Interviewer: The target is Tai4, a type VI secretion system amidase immunity protein from Neisseria.

Its sequence: MKQMLSIFLLLAIYILPAHAQQDSLLERRKLLQNWGFSHCLYHFGEGKWLKEDVGAASGVYFQAGGHQAPAYQAIKKFINNAMINSKETDSQNNKLIFYKCLKIYNSNEYKRMIKKMDKYS

The starting nanobody: QVQLQESGGGLVQPGGSLRLSCAASGTIISFNYVGWYRQAPGKERELVASINSRGNTLYAESVEGRFTISRDNVKNTLYLQMNSLKPEDTAMYYCRDFTTNSWGQGTQVTVSS

The two are predicted to dock like this:
């Protein structure tokens, strides 16, 4: 009875840290990924109310986040380069900032960049 | 209610350094997500640097590499070390506790050309 209870307690201890580490890593990646979207809209977007709201959103993702400063710098550089290289406009010459930021957010290249930032987590 | 008091502002020449302090007093609920803002005349107030509850930092692009935010959890004091100061850094600098949405009165930094 006591011996079997002790074995189960040891197994739970080993399992719990590994499982919690997995969930925490995926959550940290999502927070950084969303921070980057907020940065994209903040930096390239226009309008006072939009910039105030996405600035506040970036604060939410940063406060909950788990990365060191170099991760945020790398994500800013990635987003800025991708946006500068994007030449799309519509037939009315709209800048399509929201569309471009969301396209980057959903890209495989961005998701790979987010994973590379684990070294700063 | 937390009360925030900034200090350390002043007049410096371009290329100079200043260290700002923000002392928290009163009923301190958290002081774990805090930052520095600045406002130049005629401009919107902007975030300069922040430090979150885990100790991670974030900087505005305009100050990256020149400014360093730090926190002393024993003294409940927030710092901003400002190096390589430029005339465009001239502004009123404010401390903020994001959790309570509390602000200090500000301290003036003037970088004269």
């Amino acid at each position: 009875m006591k011996q079997m209870l002790s074995i189960f307690l040891l197994l739970a201890i080993y399992i719990l840290p590994a499982h919690a580490q997995q969930d925490s890593l995926l959550e940290r990646r999502k927070l950084l990924q969303n921070w980057g979207f907020s940065h994209c809209l903040y930096h390239f977007g226009e309008g006072k109310w939009l910039k105030e709201d996405v600035g506040a959103a970036s604060g939410v993702y940063f406060q909950a986040g788990g990365h060191q400063a170099p991760a945020y710098q790398a994500i800013k550089k990635f987003i800025n380069n991708a946006m500068i290289n994007s030449k799309e406009t519509d037939s009315q010459n709209n800048k399509l900032i929201f569309y471009k930021c969301l396209k980057i957010y959903n890209s495989n290249e961005y998701k790979r960049m987010i994973k590379k930032m684990d070294k700063y987590s | 209610q937390v009360q925030l008091q900034e200090s350390g502002g002043g007049l410096v020449q371009p290329g100079g350094s200043l260290r700002l302090s923000c002392a928290a007093s009163g009923t301190i609920i958290s002081f774990n997500y805090v930052g520095w803002y600045r406002q130049a005349p005629g401009k919107e107030r902007e975030l300069v640097a922040s430090i979150n509850s885990r100790g991670n930092t974030l900087y505005a692009e305009s100050v990256e590499g020149r400014f360093t935010i730090s926190r002393d959890n024993v003294k409940n004091t927030l710092y901003l070390q400002m190096n390589s100061l430029k005339p465009e850094d001239t502004a009123m600098y404010y401390c903020r506790d994001f959790t309570t949405n509390s602000w200090g009165q500000g301290t003036q930094v003037t970088v004269s050309s």

How does the nanobody sit?

Designer: Mostly on its CDR2. Numbering sequentially rather than by an antibody scheme, binder Y33 of CDR1 and N52 rest against target F62 and Q63, while binder L58 meets target W35, F62 and Y72. Binder N52, S53, R54 and N56 hydrogen-bond along the target stretch from F62 to H67. All structures and effects on binding here are computed, not measured.

Interviewer: Good or bad for binding: I28->T?

Designer: Good, by prediction, so it enters the parent sequence, the best design so far. Neither residue at this CDR1 position holds a steady contact with the target. Binder Y33 trades its hydrogen bond to target G59 for packing, but the contacts don't explain the gain.

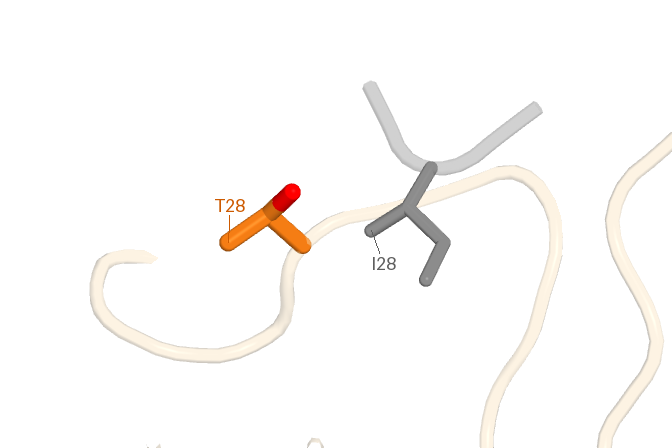
I28->T, with the old binder laid onto the new pose, the old side chain gray and the new orange; target residues, otherwise blue, are too distant to appear. These views use one predicted model apiece and draw its polar contacts as dashes; the text goes by what most predictions agree on, which may be fewer bonds.

Interviewer: Rate Y33->L/N56->L/L58->Y as positive, negative or null for affinity.

Designer: Strongly negative, the prediction says. The variant has no reliable placement, so its contacts are unknown. In the parent sequence, Y33 lies over target G59, F62 and Q63, N56 against target H67, and L58 among the target's aromatic rings. Removing a ring at 33 and adding one at 58 may spoil the fit around target F62.

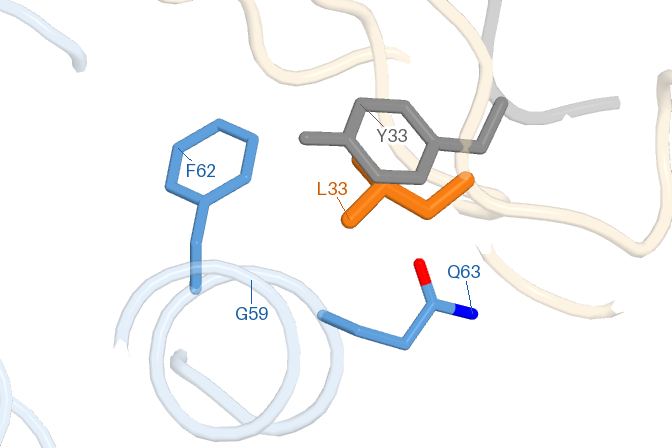
Y33->L beside target G59, F62 and Q63.

Interviewer: With Y33->L/N52->S/L58->K, should we expect the binder to improve?

Designer: No, expect a steep decline, with no dependable binding mode. All three original side chains touch target F62, and N52 also hydrogen-bonds to its backbone. Serine may be too short for that bond, and lysine would bring a charge into a hydrophobic patch, though their effects can't be separated.

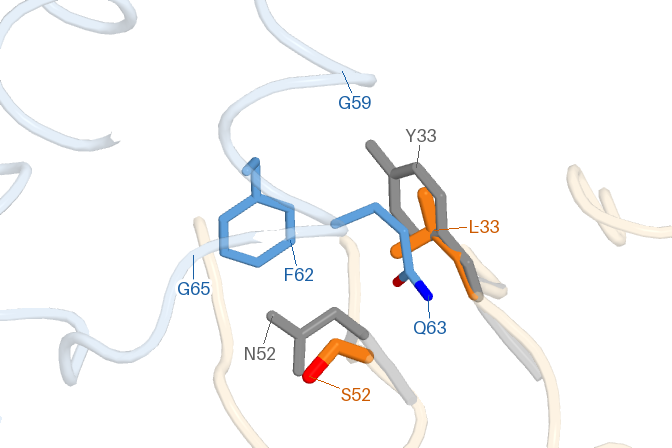
Y33->L/N52->S laid onto the earlier pose, with target G59, F62, Q63 and G65.

Interviewer: Is S53->Q/R54->N/L58->V a gain-of-affinity combination?

Designer: No, predicted affinity falls sharply, and the pose becomes uncertain. Binder S53 hydrogen-bonds to target Q63, and R54 to the target backbone from Q63 to G65. Such bonds depend on reach, which both replacements alter. Valine may also fall short of the aromatic patch that leucine covers.

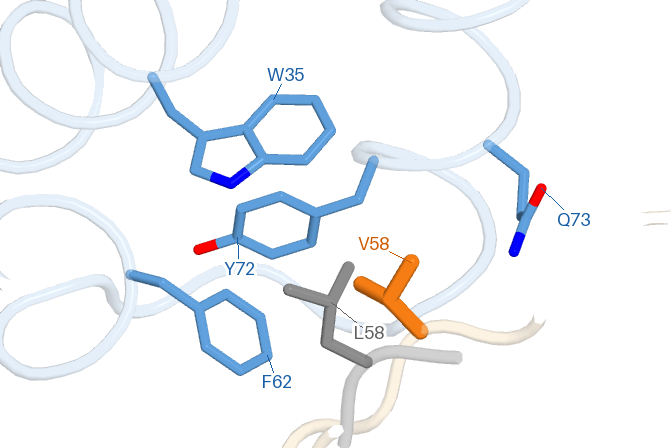
L58->V with target W35, F62, Y72 and Q73.

Interviewer: Does Y33->G/R54->T/T57->E make a better or a worse binder?

Designer: A far worse one is predicted, with no trustworthy pose. Glycine removes the ring lying on the target helix, and threonine probably can't reach the backbone that R54 bonds to. Glutamate adds length and charge in CDR2, where T57 only grazes target F62 and A69.

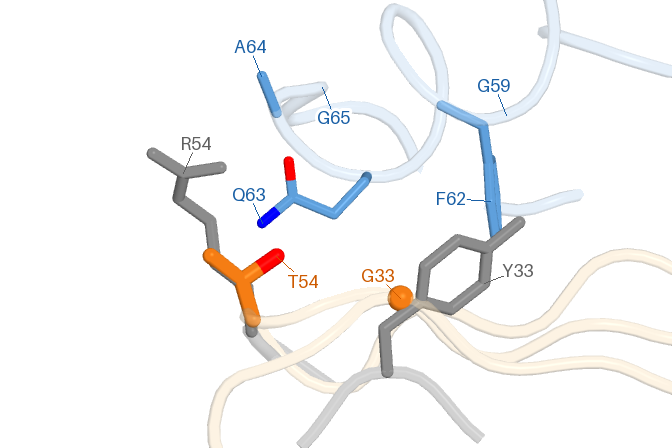
R54->T/Y33->G near target G59 and F62 through G65.

Interviewer: Is the F31->N/R54->K/T57->A variant predicted to bind more strongly?

Designer: Yes, it is, and all three mutations join the parent sequence. K54 keeps the hydrogen bonds to the backbone of target A64 and G65, though not Q63. A57 brushes target F62 and A69 as threonine does, and CDR1 position 31 has no stable contact either way. With no new contact, the source of the gain is unclear.

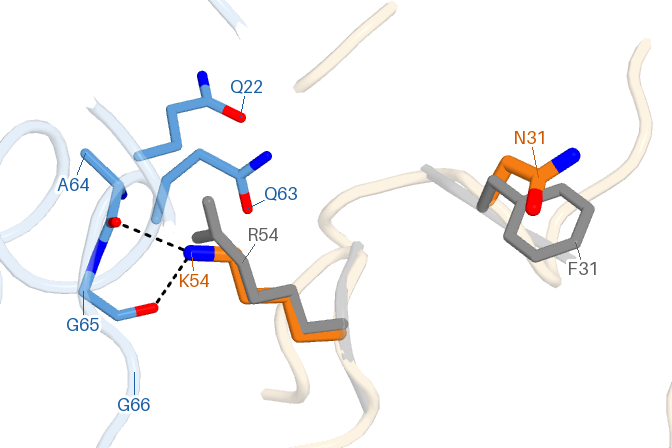
R54->K/F31->N with target Q22 and Q63 through G66.

Interviewer: Is N52->L good or bad for binding?

Designer: Very bad, by prediction; the binder can't be placed with confidence. N52 nestles against target F62 and Q63 and hydrogen-bonds to the F62 backbone. Leucine is similar in size but its side chain can't form that bond. As this mutation comes alone, it suggests that the amide matters.

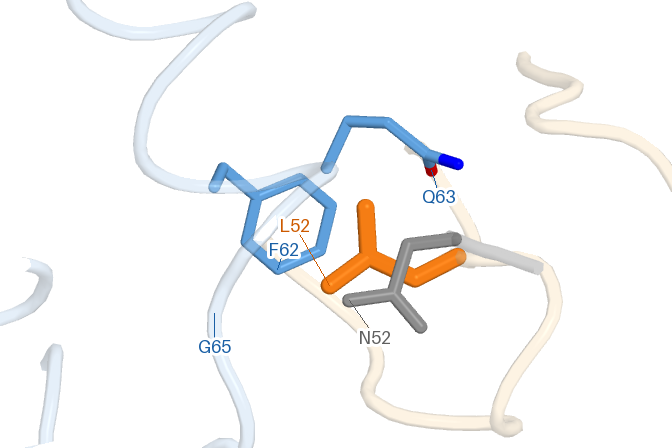
N52->L laid onto the earlier pose, beside target F62, Q63 and G65.

Interviewer: How would you rate I29->L/S50->A/F98->P for affinity?

Designer: Positive, as modelled, and this becomes the parent sequence. In CDR2, A50 now sits against target F62, which serine only skims, and a methyl group plausibly suits that ring better than a hydroxyl. Positions 29 in CDR1 and 98 in CDR3 have no lasting target contact before or after, but could influence loop shape, so no single mutation gets the credit.

Elsewhere, binder N32 gains packing with target Q63, the Y33 backbone bonds to that same glutamine, and binder A57 bonds to target A69, backbone to backbone. Binder E61 loses a hydrogen bond to target N80, and binder E64 a salt bridge to target K76.

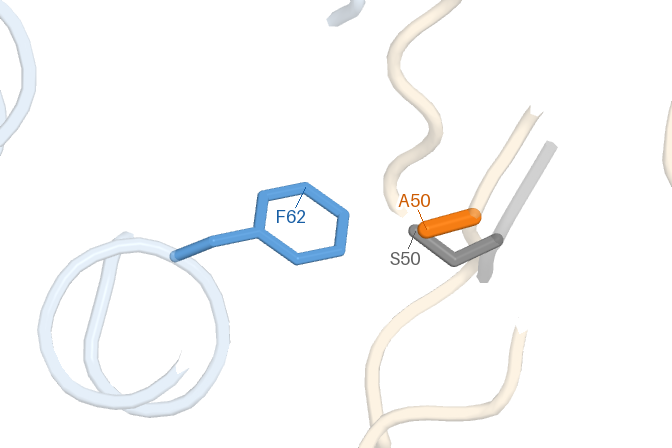
S50->A beside target F62.

Interviewer: Should we expect improvement from Y33->F/S53->D/A57->S?

Designer: No, expect a large decline. F33 keeps target F62 and Q63 but loses G59. D53 still bonds to Q63, though no longer through its own backbone, and S57 loses the backbone bond to target A69. Binder N32 also leaves Q63. Several small displacements may be adding up.

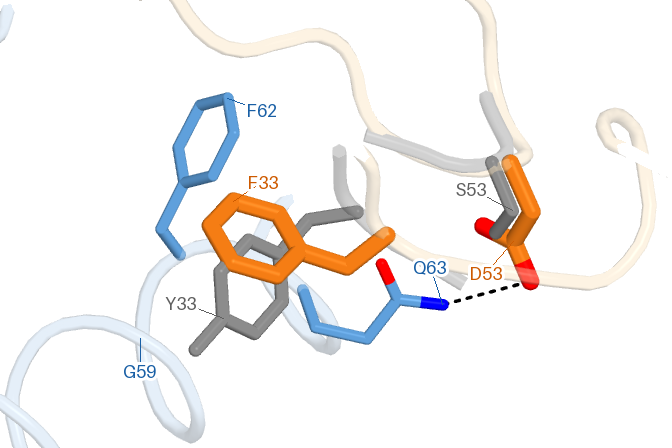
Y33->F/S53->D with target G59, F62 and Q63.

Interviewer: Does N31->S/K54->R/A57->P gain affinity?

Designer: No, it reduces predicted affinity. R54 bonds to the backbone of target G65 but misses A64. P57 loses the bond to target A69, perhaps because proline has no backbone NH and restricts the chain's shape. Position 31 stays at the fringe of target Q63.

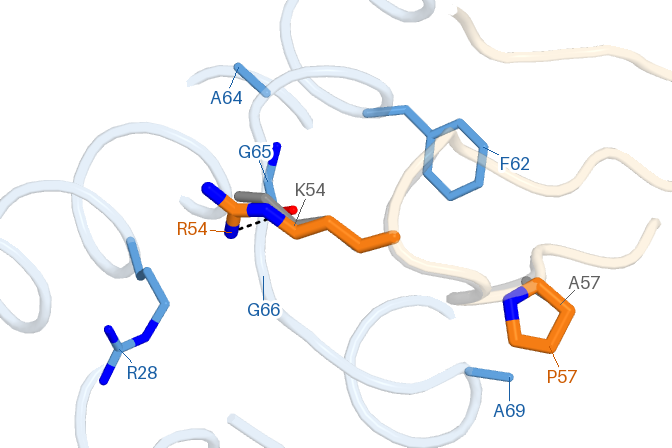
K54->R/A57->P near target F62, A64, G65 and A69.

Interviewer: A better or a worse binder with Y33->F/I51->L/S53->T?

Designer: Much worse, as computed. F33 again loses target G59, and in this round its backbone bond to Q63 too. T53 gives up serine's hydrogen bonds to Q63, possibly because its extra methyl crowds the site. L51, like isoleucine, hardly reaches target F62. The contact of binder N32 with Q63 and the bond from A57 to target A69 also go.

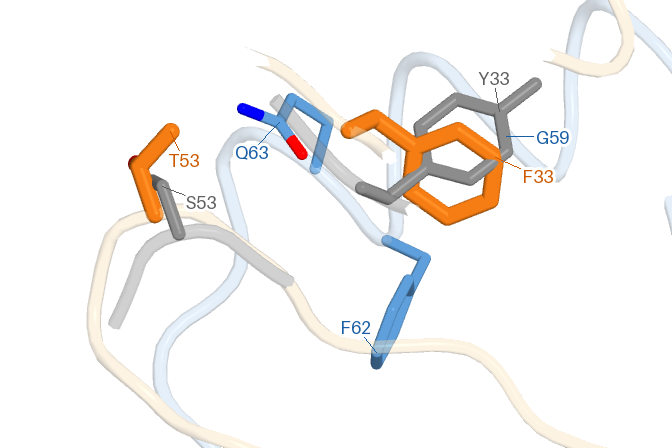
Y33->F/S53->T beside target G59, F62 and Q63.

Interviewer: Is S53->E/L58->P/Y59->F predicted to bind more strongly?

Designer: No, far more weakly, and no credible pose is predicted. Glutamate is much longer than the serine that bonds to target Q63. Proline could both distort the strand and forfeit leucine's aromatic contacts. Binder Y59 leans on target A69 and bonds to target K76 through its own backbone, which phenylalanine could in principle preserve.

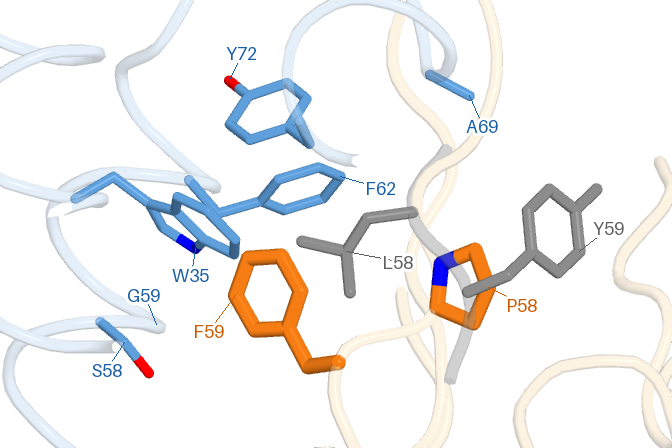
L58->P/Y59->F with target W35, F62, A69 and Y72.

Interviewer: Good or bad for binding: A50->L/S53->D/N56->F?

Designer: Very bad, in the prediction. L50 still meets target F62, and F56 spreads from target H67 onto G66 and Q68. Yet D53 again lacks its backbone bond to target Q63, binder Y33 stops packing there, and K54 trades its bonds to target A64 and G65 for the Q63 backbone. The added contacts apparently don't compensate.

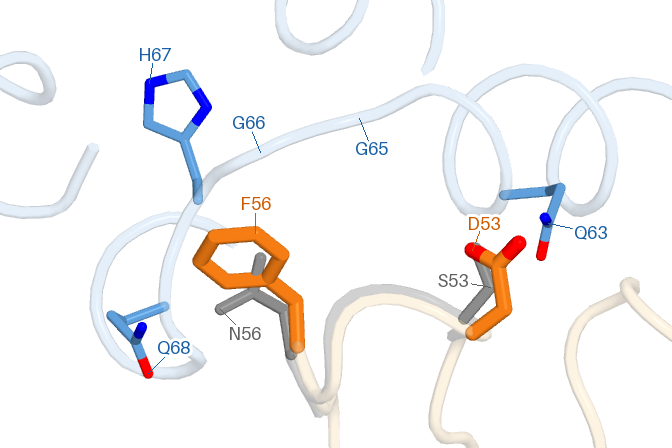
N56->F/S53->D near target Q63 and G65 through Q68.

Interviewer: Positive, negative or null for affinity: N31->S/A50->S/K54->R?

Designer: Negative, as modelled. S50 slips back to a glancing contact with target F62, and binder A57 loses its bond to target A69, reversing changes that arrive in the round introducing A50. R54 bonds to the backbone of target Q63 and G65 but again misses A64, while S31 stays marginal. This fits a preference for A50 and K54 without isolating either.

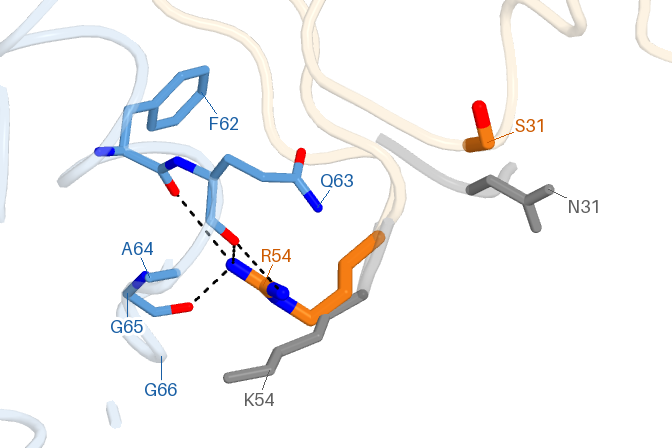
K54->R/N31->S with target F62 through G66.

Interviewer: If we introduce N32->L, should the binder improve?

Designer: No, expect a large decline. N32 in CDR1 rests against target Q63, whereas leucine finds no steady contact. The pose shifts, and binder S53 loses its bonds to Q63, as A57 does to target A69. The asparagine may help align the whole binder.

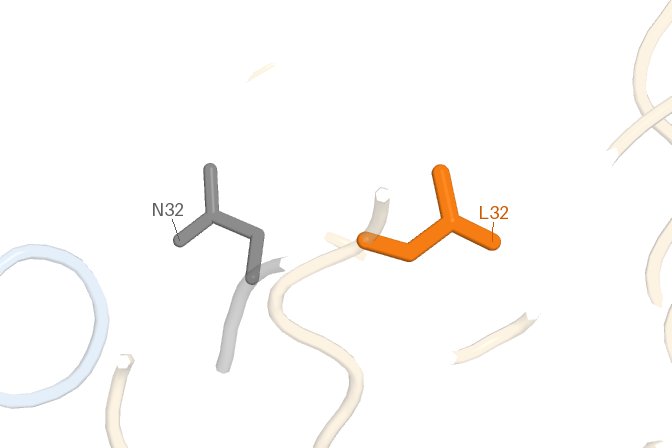
N32->L with the old binder laid onto the new pose and no target residue near enough to draw.

Interviewer: Is Y33->H/N52->A/K54->H a gain in affinity?

Designer: No, predicted affinity drops greatly, leaving no convincing pose. Alanine removes the amide that bonds to the backbone of target F62. Histidine offers a smaller, more polar ring than Y33, and probably lacks K54's reach to target A64 and G65.

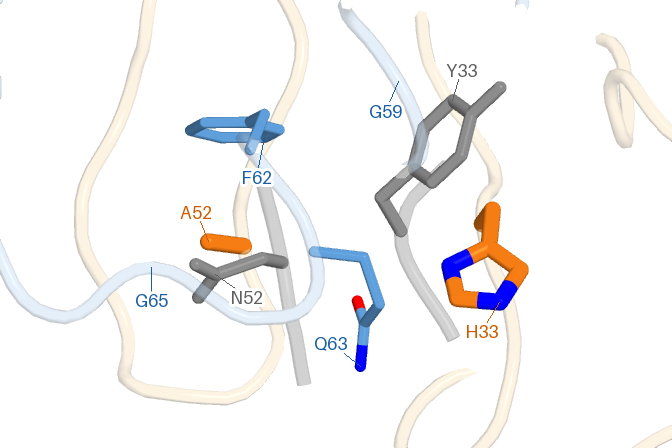
Y33->H/N52->A laid onto the earlier pose, with target G59, F62, Q63 and G65.

Interviewer: Would N32->S/K54->L/A57->E give a better or a worse binder?

Designer: A far worse one is expected, and its placement is unresolved. Serine shortens the side chain touching target Q63, and leucine can't donate lysine's hydrogen bonds to the target backbone. Glutamate may fit poorly where binder position 57 closely approaches target A69.

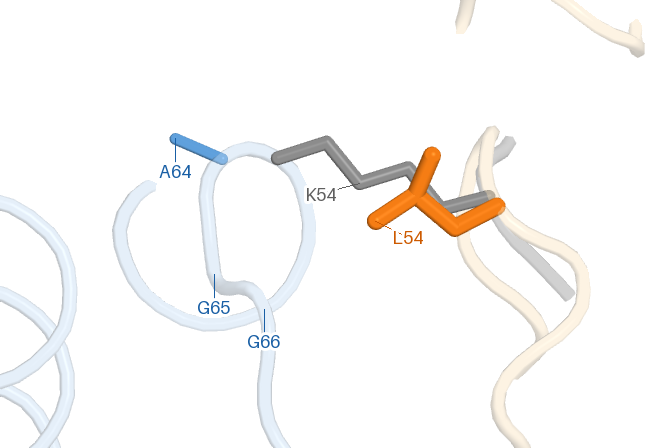
K54->L beside target A64, G65 and G66.

Interviewer: Is the A50->P variant predicted to bind more strongly?

Designer: No, it is predicted to bind more weakly. Proline still touches target F62, but binder Y33 loses that ring, K54 loses its bond to target A64, and N56 moves from target H67 to F62. Proline's constrained backbone may displace its neighbours.

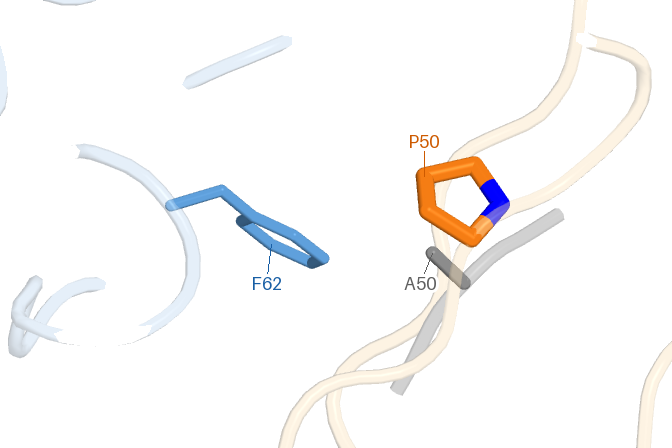
A50->P beside target F62.

Interviewer: Which design is best overall?

Designer: The one carrying I28->T/I29->L/F31->N/S50->A/R54->K/T57->A/F98->P. It is predicted to be far better than the start, with a confidently modelled interface.

Its sequence: QVQLQESGGGLVQPGGSLRLSCAASGTTLSNNYVGWYRQAPGKERELVAAINSKGNALYAESVEGRFTISRDNVKNTLYLQMNSLKPEDTAMYYCRDPTTNSWGQGTQVTVSS

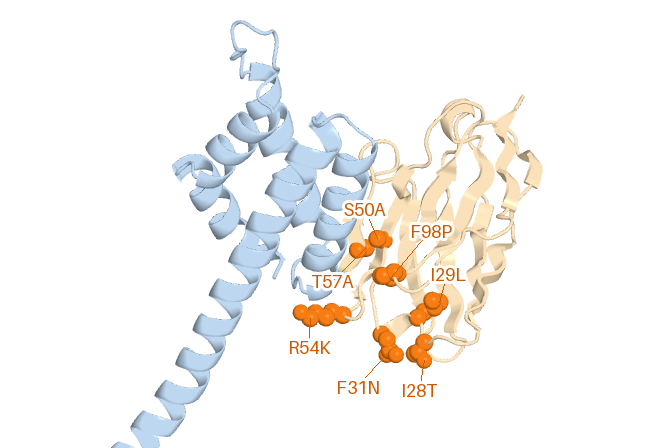
The final complex, with the target pale blue, the binder pale orange and side chains that differ from the start as orange spheres.

Interviewer: What does this target want from a binder?

Designer: The predictions favor a close fit around target F62 and Q63. Around F62, they favor binder tyrosine at 33, a small nonpolar alanine at 50, and leucine at 58, which also reaches target W35 and Y72. Asparagine at 52 adds a hydrogen bond to the F62 backbone. For Q63, they favor the compact polar binder residues N32 and S53.

Farther along, they favor a long hydrogen-bond donor, binder K54, at the backbone of target A64 and G65, and a small A57 whose backbone bonds to target A69. Binder N56, Y59 and E64 complete the edge at target H67, K76 and Q73, respectively.

The clearest things to avoid are leucine at binder 32 or 52 and proline at 50, since each is unfavorable alone. Replacing Y33 or L58, or enlarging S53, always accompanies a large predicted loss, though only in combinations. Overall, the predictions favor keeping that core intact, with modest changes beside it and more freedom at loop positions away from the target.